The starting design is a nanobody that sits against a helix of its target, a YueH-like family protein from Staphylococcus, with CDR2 and nearby framework along the helix and CDR3 reaching toward a strand.

Target sequence: MIVKQLIIHHETVNVYLYKNKEKNHLLIAIPDVFWSFEISLATHINKINDELMMQLFTFNNEQDASTIASKLTGWIADNLKGDL

Starting nanobody: EVQLVESGGGVVQPGGSLRLSCAASGFTLGNYINYWYRQAAGIERELIASIKGDNNKAYVKSVKGRFTISRDNSENTMYLQMNSLRAEDTGLYYCAKGSSRPFRRGRFSRLTPGYWGQGTLVTVSS

Folding the sequences together gives this model.
């Protein structure tokens, strides 16, 4: 499990990234804003980014949602997504 | 009763344009986040655009710059302007009602809409 930090609505929040190896699923949790996200890691990284952005858009403006989604996607690509 | 009715689908050549409409009843569009989804044959529905009550909008990469979501509050109708259409844009297009706010404790925030239209078919073929 990986723990990272983001700034959301002017507050530093912990971001928890967990890979469920049995299901090959990613779980991302941000408890301070009551938000989580689960997706299959077989999903293409560009589609993961789109899904993250659209879900984050529910409580962020488009620009912030896009920025946060890009950071999360970068962490997923670097640490959690299996190599080809 | 919440109802969503899509219209404006049709057959169009690549590079063409279509404007989809979503007439809503039983709720006020501007009080909720609302969506356009599409579904190609044999594929799960894909969220492609969202609009909030404050008119903030978001798009997936495959349609950003080509599609524009909008809302007319006086007619309680949402639109999807589709330009530079491609063969891969072929599918059933659905509008959907979202929540006005996320769940708080003990539940995850839901993006899966509880209310959908019946869909309007868009076919992009030469």
């Amino acid at each position: 499990m990986i723990v990272k930090q983001l700034i959301i609505h002017h507050e530093t929040v912990n971001v928890y990234l967990y890979k469920n190896k049995e299901k090959n699923h990613l779980l991302i949790a941000i408890p301070d804003v009551f938000w989580s996200f689960e997706i299959s890691l077989a999903t293409h990284i560009n589609k993961i980014n789109d899904e993250l952005m659209m879900q984050l858009f529910t409580f962020n403006n488009e620009q912030d949602a896009s920025t946060i989604a890009s950071k999360l996607t970068g962490w997923i690509a670097d640490n959690l997504k299996g190599d080809l | 009763e919440v109802q969503l009715v899509e219209s404006g689908g049709g057959v169009v050549q690549p590079g063409g344009s279509l404007r989809l409409s979503c007439a809503a009843s039983g709720f006020t569009l501007g009080n909720y986040i609302n969506y356009w989804y599409r579904q190609a044959a044999g594929i799960e529905r894909e969220l492609i655009a969202s609009i909030k009550g404050d008119n903030n909008k978001a798009y997936v990469k495959s349609v950003k710059g080509r599609f524009t979501i909008s809302r007319d509050n006086s007619e309680n109708t949402m639109y999807l302007q589709m330009n530079s259409l491609r063969a891969e844009d072929t599918g059933l297009y659905y509008c959907a009602k979202g929540s006005s706010r996320p769940f708080r404790r003990g539940r995850f925030s839901r993006l899966t809409p509880g209310y959908w239209g019946q869909g309007t078919l868009v076919t992009v073929s030469s």

Residues are numbered sequentially along each chain, without an antibody scheme. Binder Ile33, Ser50, Lys52, Asn56 and Ala58 gather around target Phe57, while binder Lys64 forms a salt bridge with target Glu62. Every structure and binding effect described here is computed, and none is measured. Each round alters the current lead, initially this nanobody.

Round 1. Binder Ile33 rests on target Phe57, Leu111 meets target Gln55 and Thr58, Arg104 grazes target Phe34, and Gly106 has no stable partner. What follows from I33A, R104L, G106R and L111I?

Result: Predicted affinity decreases. Ile111 adds a backbone hydrogen bond to target Gln55, but Ala33 no longer reaches the target, and binder Lys52 and Asn56 both give up contacts. These losses probably outweigh the gain.

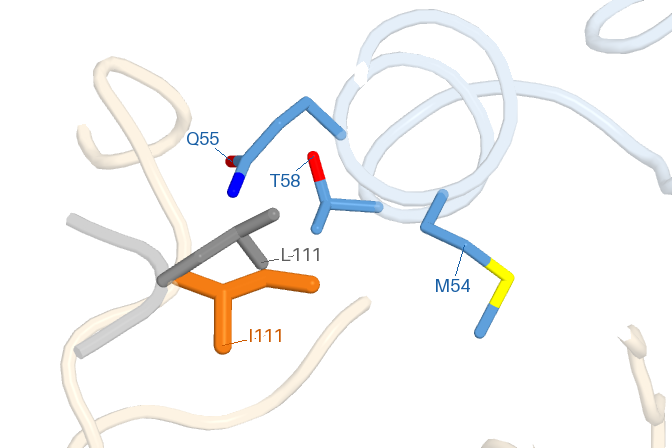
L111I beside target Met54, Gln55 and Thr58, with the old side chain gray, the new one orange and target residues blue. Throughout, dashed lines are the polar contacts of just the one model drawn; the text follows the consensus of the predictions, so the two can differ.

Round 2. Binder Ser50 and Asn56 lie against target Phe57, and Asn56 also hydrogen-bonds to the target's Glu62 backbone. Binder Lys57 and Ser109 make only light contact. How do S50T, N56G, K57Q and S109E fare?

Result: The set is computed to be unfavorable. Thr50 stays on target Phe57, but Gly56 only brushes it and binder Ile33 leaves it. New packing of binder Phe103 against target Phe34 and Trp35 apparently cannot compensate.

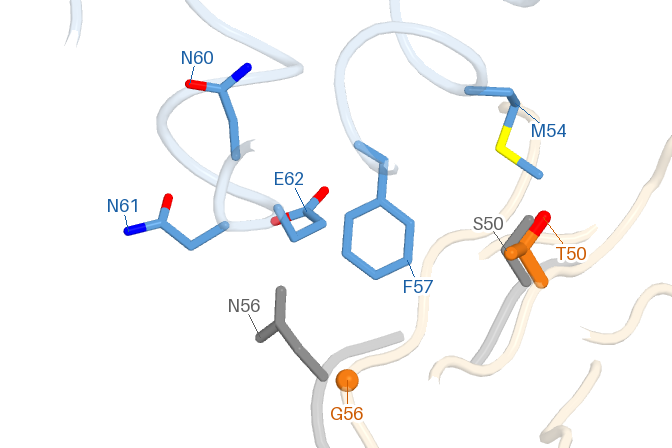
N56G and S50T near target Met54, Phe57 and Glu62.

Round 3. Binder Ile33 and Leu111 press against the target helix, which Lys57 and Tyr59 merely skim. What do I33Y, K57I, Y59M and L111Y do?

Result: Predicted binding is greatly reduced, and no reliable bound arrangement emerges. The new tyrosines may be too bulky for sites that held aliphatic side chains.

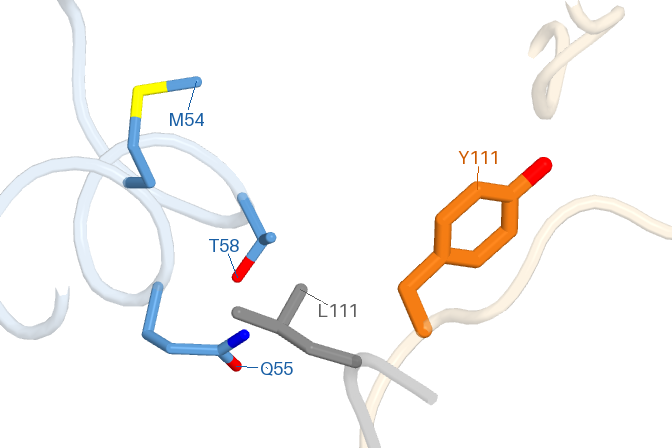
L111Y with target Met54, Gln55 and Thr58.

Round 4. Binder Ser50 and Asn56 flank target Phe57, Lys57 grazes it, and Arg105 brushes target Phe34. What is the effect of S50I, N56Q, K57Q and R105V?

Result: This variant is inferior by the score. Ile50 reaches target Met54 as well as Phe57, but Gln56 lacks the bond to target Glu62. Binder Ile33 leaves target Phe57 and binder Lys61 loses its bond to target Asp50, suggesting that larger residues disturb the fit.

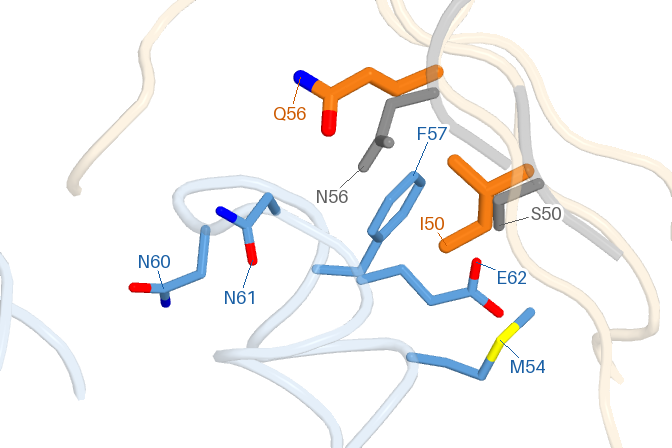
N56Q and S50I near target Met54, Phe57 and Glu62.

Round 5. Binder Ile33, Asn56 and, faintly, Lys57 contact target Phe57, while Phe108 lies on target Ser36. What happens with I33A, N56S, K57T and F108L?

Result: Predicted affinity decreases sharply. Ser56 still meets target Phe57, but neither Ala33 nor Leu108 holds a contact. Removing hydrophobic packing from both helix and strand is a plausible cause.

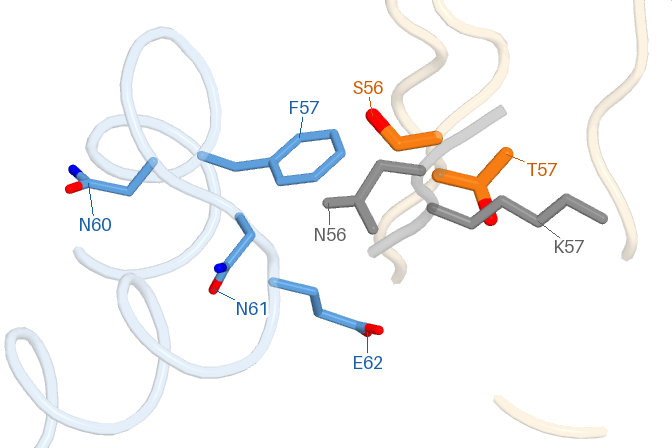
N56S and K57T beside target Phe57, Asn61 and Glu62.

Round 6. Binder Tyr59 skims target Met53 and Met54, and Ser109 skims target Trp35. How does the design respond to Y59N and S109Y?

Result: Predicted binding is reduced. Asn59 gains a backbone hydrogen bond to target Glu62 as binder Asn56 loses its bond to that residue, and Tyr109 finds no lasting partner. Losing an aromatic ring beside the methionines may contribute.

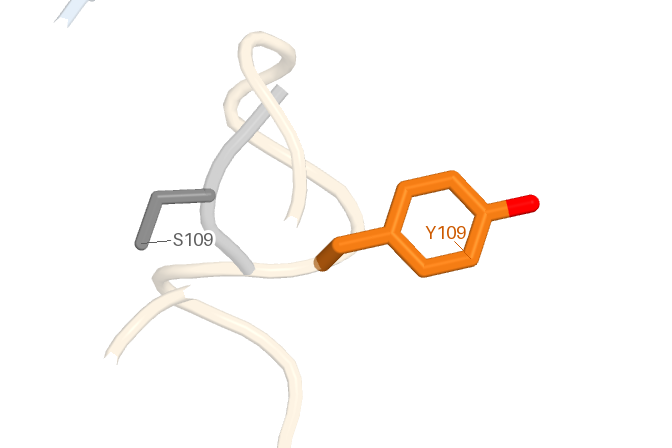
S109Y, with the old binder laid onto the new pose and no target residue close enough to draw.

Round 7. Binder Ser109 lightly touches target Trp35, and Leu111 rests on target Gln55 and Thr58. What comes of S109V and L111I?

Result: Predicted binding is essentially unchanged, so the starting design remains the current lead. Ile111 adds packing with target Met54 and a backbone hydrogen bond to target Gln55, while Val109 makes only glancing contacts. Binder Ile33 slips off target Phe57, perhaps offsetting the gains.

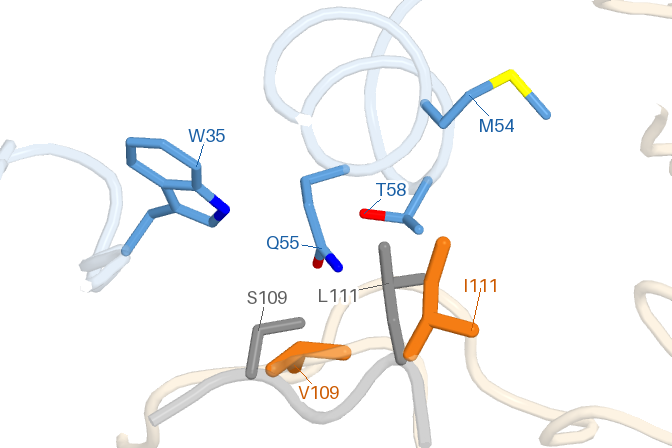
L111I and S109V with target Trp35, Met54, Gln55 and Thr58.

Round 8. Binder Ile33 and Asn56 border target Phe57, Phe108 meets target Ser36, and Tyr35 has no persistent contact. How do I33V, Y35F, N56Y and F108L perform?

Result: They are computed to be strongly unfavorable, and the binder cannot be placed with confidence. Trimming Ile33 and Phe108 while enlarging Asn56 could spoil the fit, though no single cause is isolated.

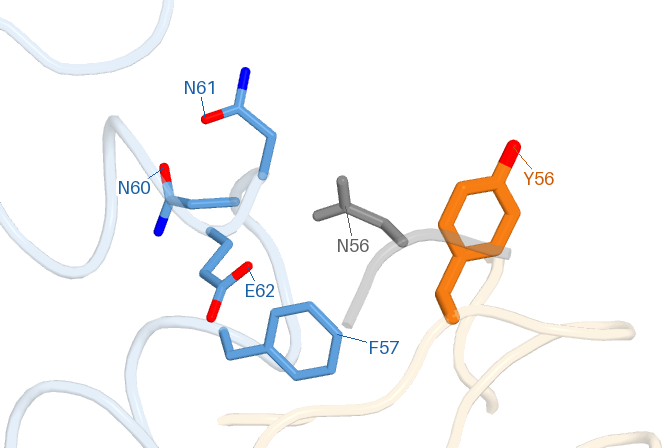
N56Y near target Phe57, Asn60, Asn61 and Glu62.

Round 9. Binder Asn56 contacts target Phe57, Asn61 and the Glu62 backbone, and Leu111 contacts target Gln55 and Thr58. What does pairing N56G with L111I do?

Result: Predicted affinity increases, and both substitutions enter the current lead. Ile111 again adds target Met54 and the backbone bond to target Gln55, so its branching may suit the helix. Gly56 only grazes target Phe57, which binder Ile33 leaves. The contacts do not explain why this pair outperforms that of round 7.

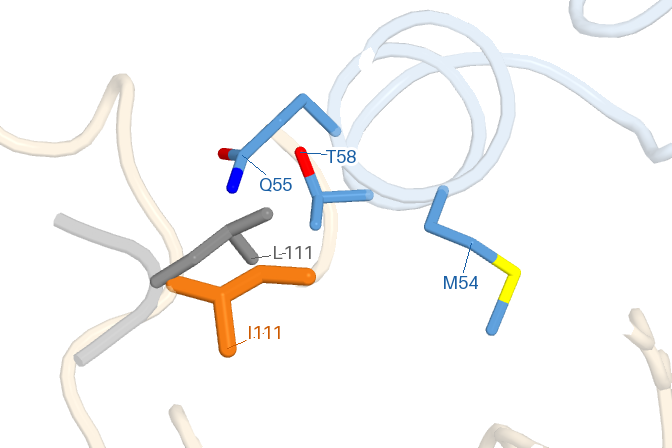
L111I against target Met54, Gln55 and Thr58.

Round 10. In the current lead, Pro102 brushes target Thr58 and Phe59, Ser109 brushes target Ser36 and Gln55, and Arg105 and Gly106 lack stable partners. What follows from P102L, R105N, G106W and S109E?

Result: The variant is inferior by the score. Glu109 makes a backbone hydrogen bond to target Thr58 and binder Phe108 gains target Trp35 and Phe59, but Trp106 scarcely engages. Contacts offer little explanation; replacing proline and glycine may change the loop's preferred shape.

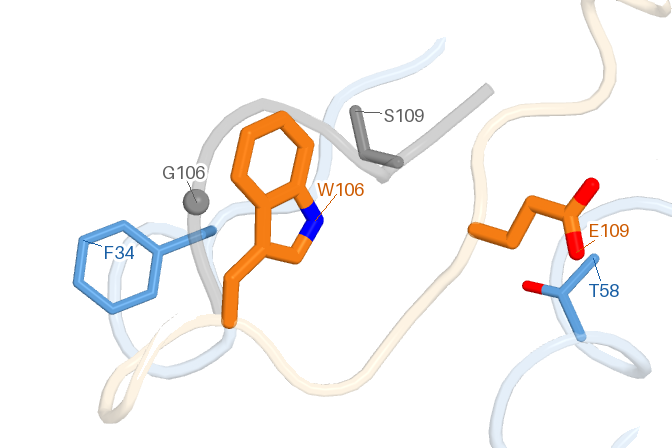
S109E and G106W near target Phe34 and Thr58, with the old binder laid onto the new pose.

Round 11. Binder Lys57 grazes target Phe57 and Glu62, while Ser109 skims target Ser36 and Gln55. What happens with K57T and S109K?

Result: Predicted binding is reduced. Lys109 reaches target Glu38, but binder Ile111 loses target Thr58, possibly a poor trade for packing on the helix.

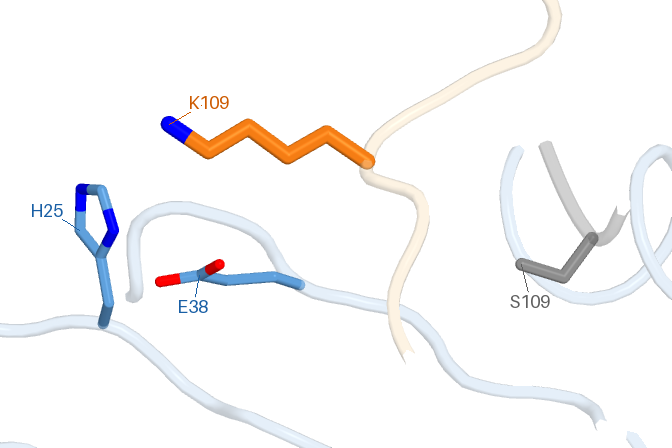
S109K with target His25 and Glu38, the old binder overlaid on the new pose.

Round 12. Binder Ser50 sits against target Phe57, and Pro102 lightly meets target Thr58 and Phe59. How do S50D and P102V fare?

Result: Predicted affinity decreases steeply. Asp50 lies against target Met54 and Phe57, where a carboxylate would probably shed water without finding a polar partner. Val102 holds no contact and may share the blame.

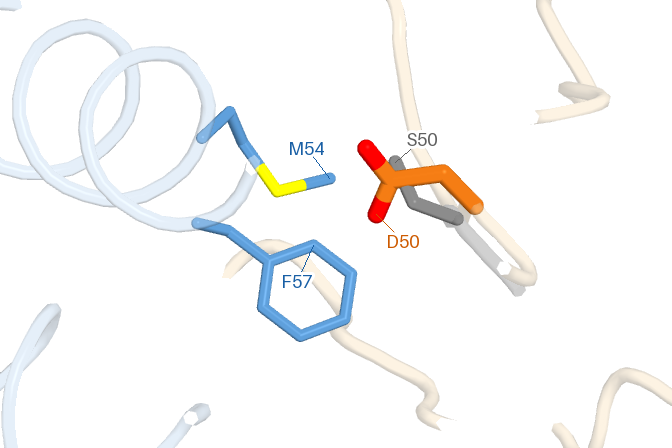
S50D beside target Met54 and Phe57.

Round 13. Binder Ile33 now rests on target Thr58, and Phe103 on target His9 and Phe59. Binder Lys57 touches faintly and Arg105 has no settled partner. What do I33A, K57T, F103E and R105A do?

Result: The combination is far inferior by the score and yields no dependable complex. Lost hydrophobic packing is a possible reason, consistent with the earlier setbacks involving Ala33.

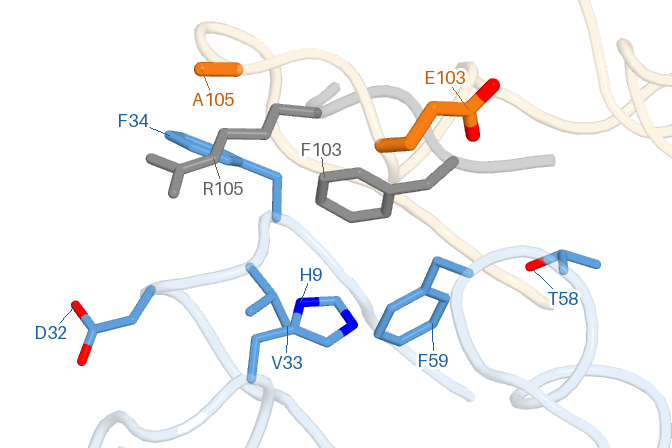
F103E and R105A near target His9, Phe34 and Phe59.

Round 14. Binder Gly56 and Lys57 skim target Phe57, Phe103 lies against target His9 and Phe59, and Ser109 grazes target Ser36 and Gln55. What comes of G56S, K57T, F103E and S109G?

Result: Predicted binding is improved, and all four substitutions pass into the current lead. Ser56 restores packing with target Phe57, Thr57 remains peripheral, and Glu103 only brushes target Phe59. Gly109 hydrogen-bonds backbone to backbone with target Ser36, as binder Gly106 and Arg107 do with target Val33 and Phe34. Glycine's flexibility may let CDR3 align with the strand, although its share of the gain is not isolated.

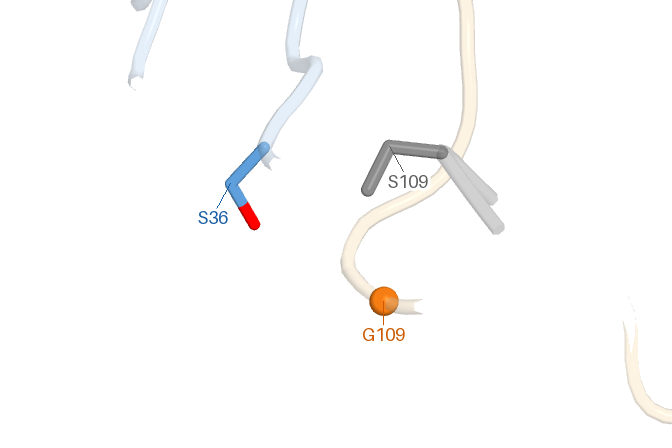
S109G beside target Ser36, with the old binder laid onto the new pose.

Round 15. Binder Lys52 hydrogen-bonds to the target backbone at Phe57 and Asn60. Binder Ala58 meets target Phe57, Arg105 lies on target Phe34, and Gly106 pairs with target Val33. What is the effect of K52L, A58Y, R105I and G106Y?

Result: Predicted affinity decreases greatly, leaving the binder's placement uncertain. Leucine cannot supply lysine's side-chain hydrogen bonds, and tyrosines may crowd sites that held very small residues.

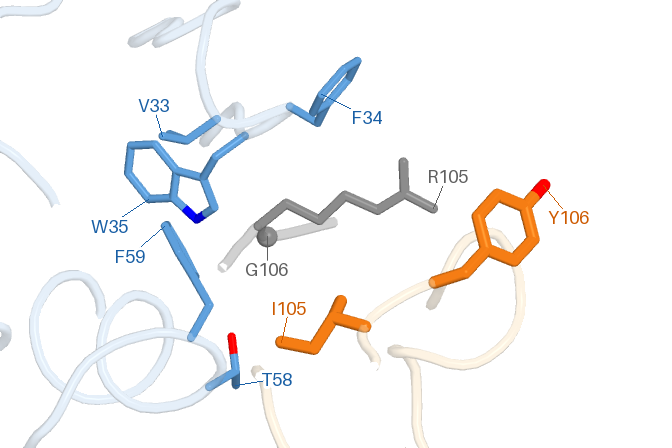
G106Y and R105I near target Val33, Phe34 and Trp35, with the variant laid onto the earlier pose.

Round 16. Binder Lys52 also leans on target Phe57 and Thr58, while Phe108 now lies against target Phe34 and Trp35. How do K52P and F108M perform?

Result: The pair is computed to be highly unfavorable, with no trustworthy bound structure. Proline removes lysine's amino group and constrains the backbone, and methionine gives up aromatic packing. Either could be responsible.

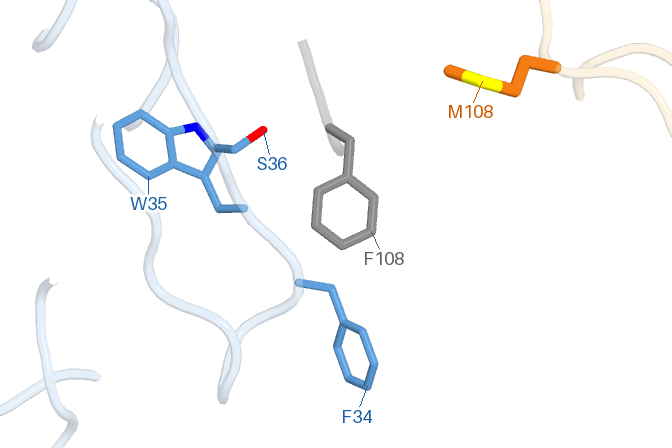
F108M with target Phe34, Trp35 and Ser36, the variant overlaid on the earlier pose.

Round 17. The backbones of binder Arg104 and Arg107 bond to target His9 and Phe34, respectively. Binder Tyr59 grazes target Met53 and Met54, and Arg101 has no regular contact. What follows from Y59I, R101Y, R104Y and R107M?

Result: Predicted binding is much reduced. Tyr104 packs and hydrogen-bonds with target His9, but Met107 loses the strand pairing and binder Lys61 loses its salt bridge to target Asp50. Those polar links may matter more than the added packing.

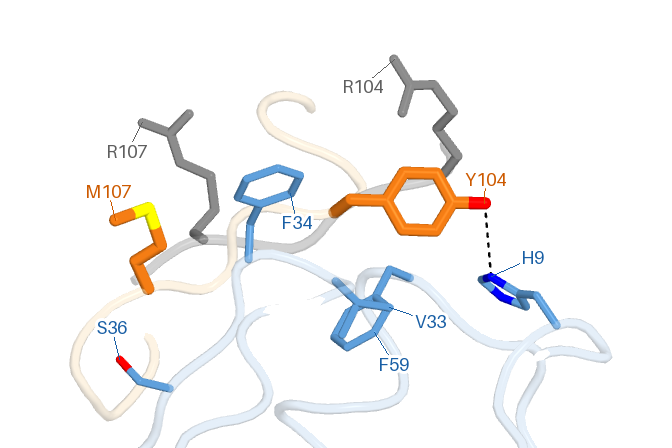
R104Y and R107M near target His9, Phe34 and Ser36, with the old binder laid onto the new pose.

Round 18. Binder Gly109 pairs with target Ser36, whereas Gly114 has no stable partner. What happens with G109K and G114D?

Result: Predicted binding is about the same, and the current lead stays. Lys109 bonds to the backbones of target Val33 and Phe34 and rests on target Phe59, while Asp114 remains unengaged. The new strand bonds seem to replace the old, so glycine is not the only workable residue at 109.

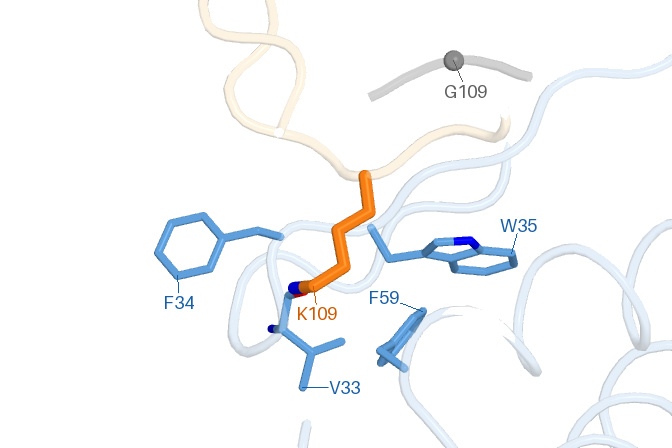
G109K with target Val33, Phe34 and Phe59, the old binder overlaid on the new pose.

Round 19. Binder Ser50 and Ser56 flank target Phe57, Gly106 pairs with target Val33, and Phe108 meets target Phe34 and Trp35. What do S50F, S56F, G106E and F108L do?

Result: This variant is far inferior by the score, and no convincing complex is predicted. The new rings may overcrowd target Phe57 while the CDR3 changes disrupt the fit along the strand.

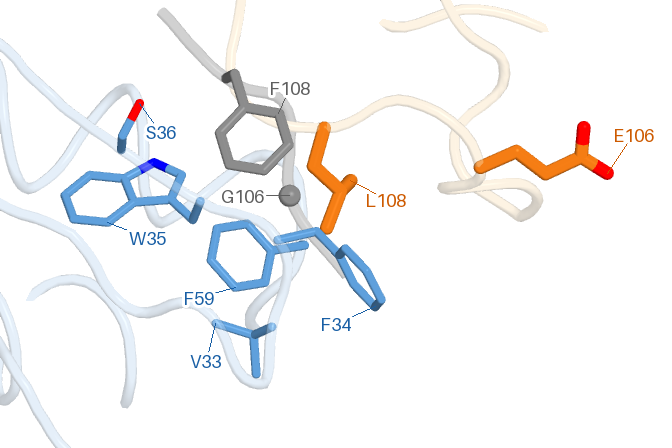
F108L and G106E near target Val33, Phe34 and Trp35, with the variant laid onto the earlier pose.

The best design overall is that of round 14, which differs from the start by N56S, K57T, F103E, S109G and L111I. It is superior to the start by the score, and its interface is predicted with moderate confidence.

Final nanobody: EVQLVESGGGVVQPGGSLRLSCAASGFTLGNYINYWYRQAAGIERELIASIKGDNSTAYVKSVKGRFTISRDNSENTMYLQMNSLRAEDTGLYYCAKGSSRPERRGRFGRITPGYWGQGTLVTVSS

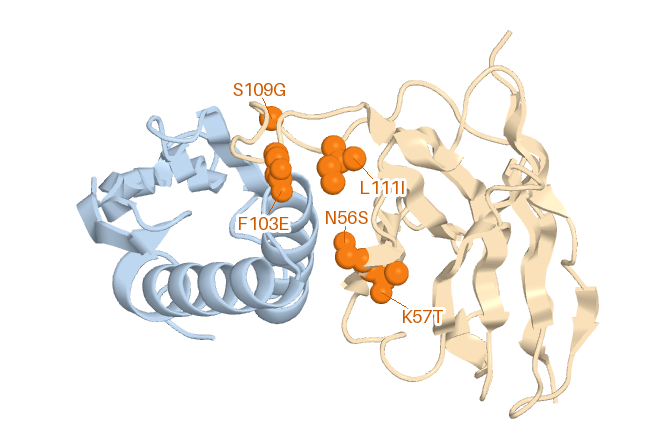
The whole final complex, with the target pale blue, the binder pale orange and side chains that differ from the start as orange spheres.

The predictions favor a binder that engages both the target's helix and its strand. Around target Phe57, they favor small binder residues at 50, 56 and 58, with Lys52 bonding to the target backbone. Aliphatic binder residues Ile33, Leu47, Val60 and Ile111 cover the helix around target Met54, Gln55 and Thr58. Positively charged binder Lys61, Lys64 and Arg110 pair with target Asp50, Glu62 and Glu51, respectively.

Along the strand, they favor a CDR3 backbone that can hydrogen-bond to target Val33, Phe34 and Ser36, with aromatic Phe108 against target Phe34 and Trp35. Glycine serves at binder positions 106 and 109, though lysine at 109 appears tolerated in the final setting.

The predictions discourage charge or bulk at binder position 50, large residues at 56, and replacement of binder Ile33, Lys52, Tyr59 or Phe108. Because every round combines substitutions, these are recurring patterns rather than isolated effects.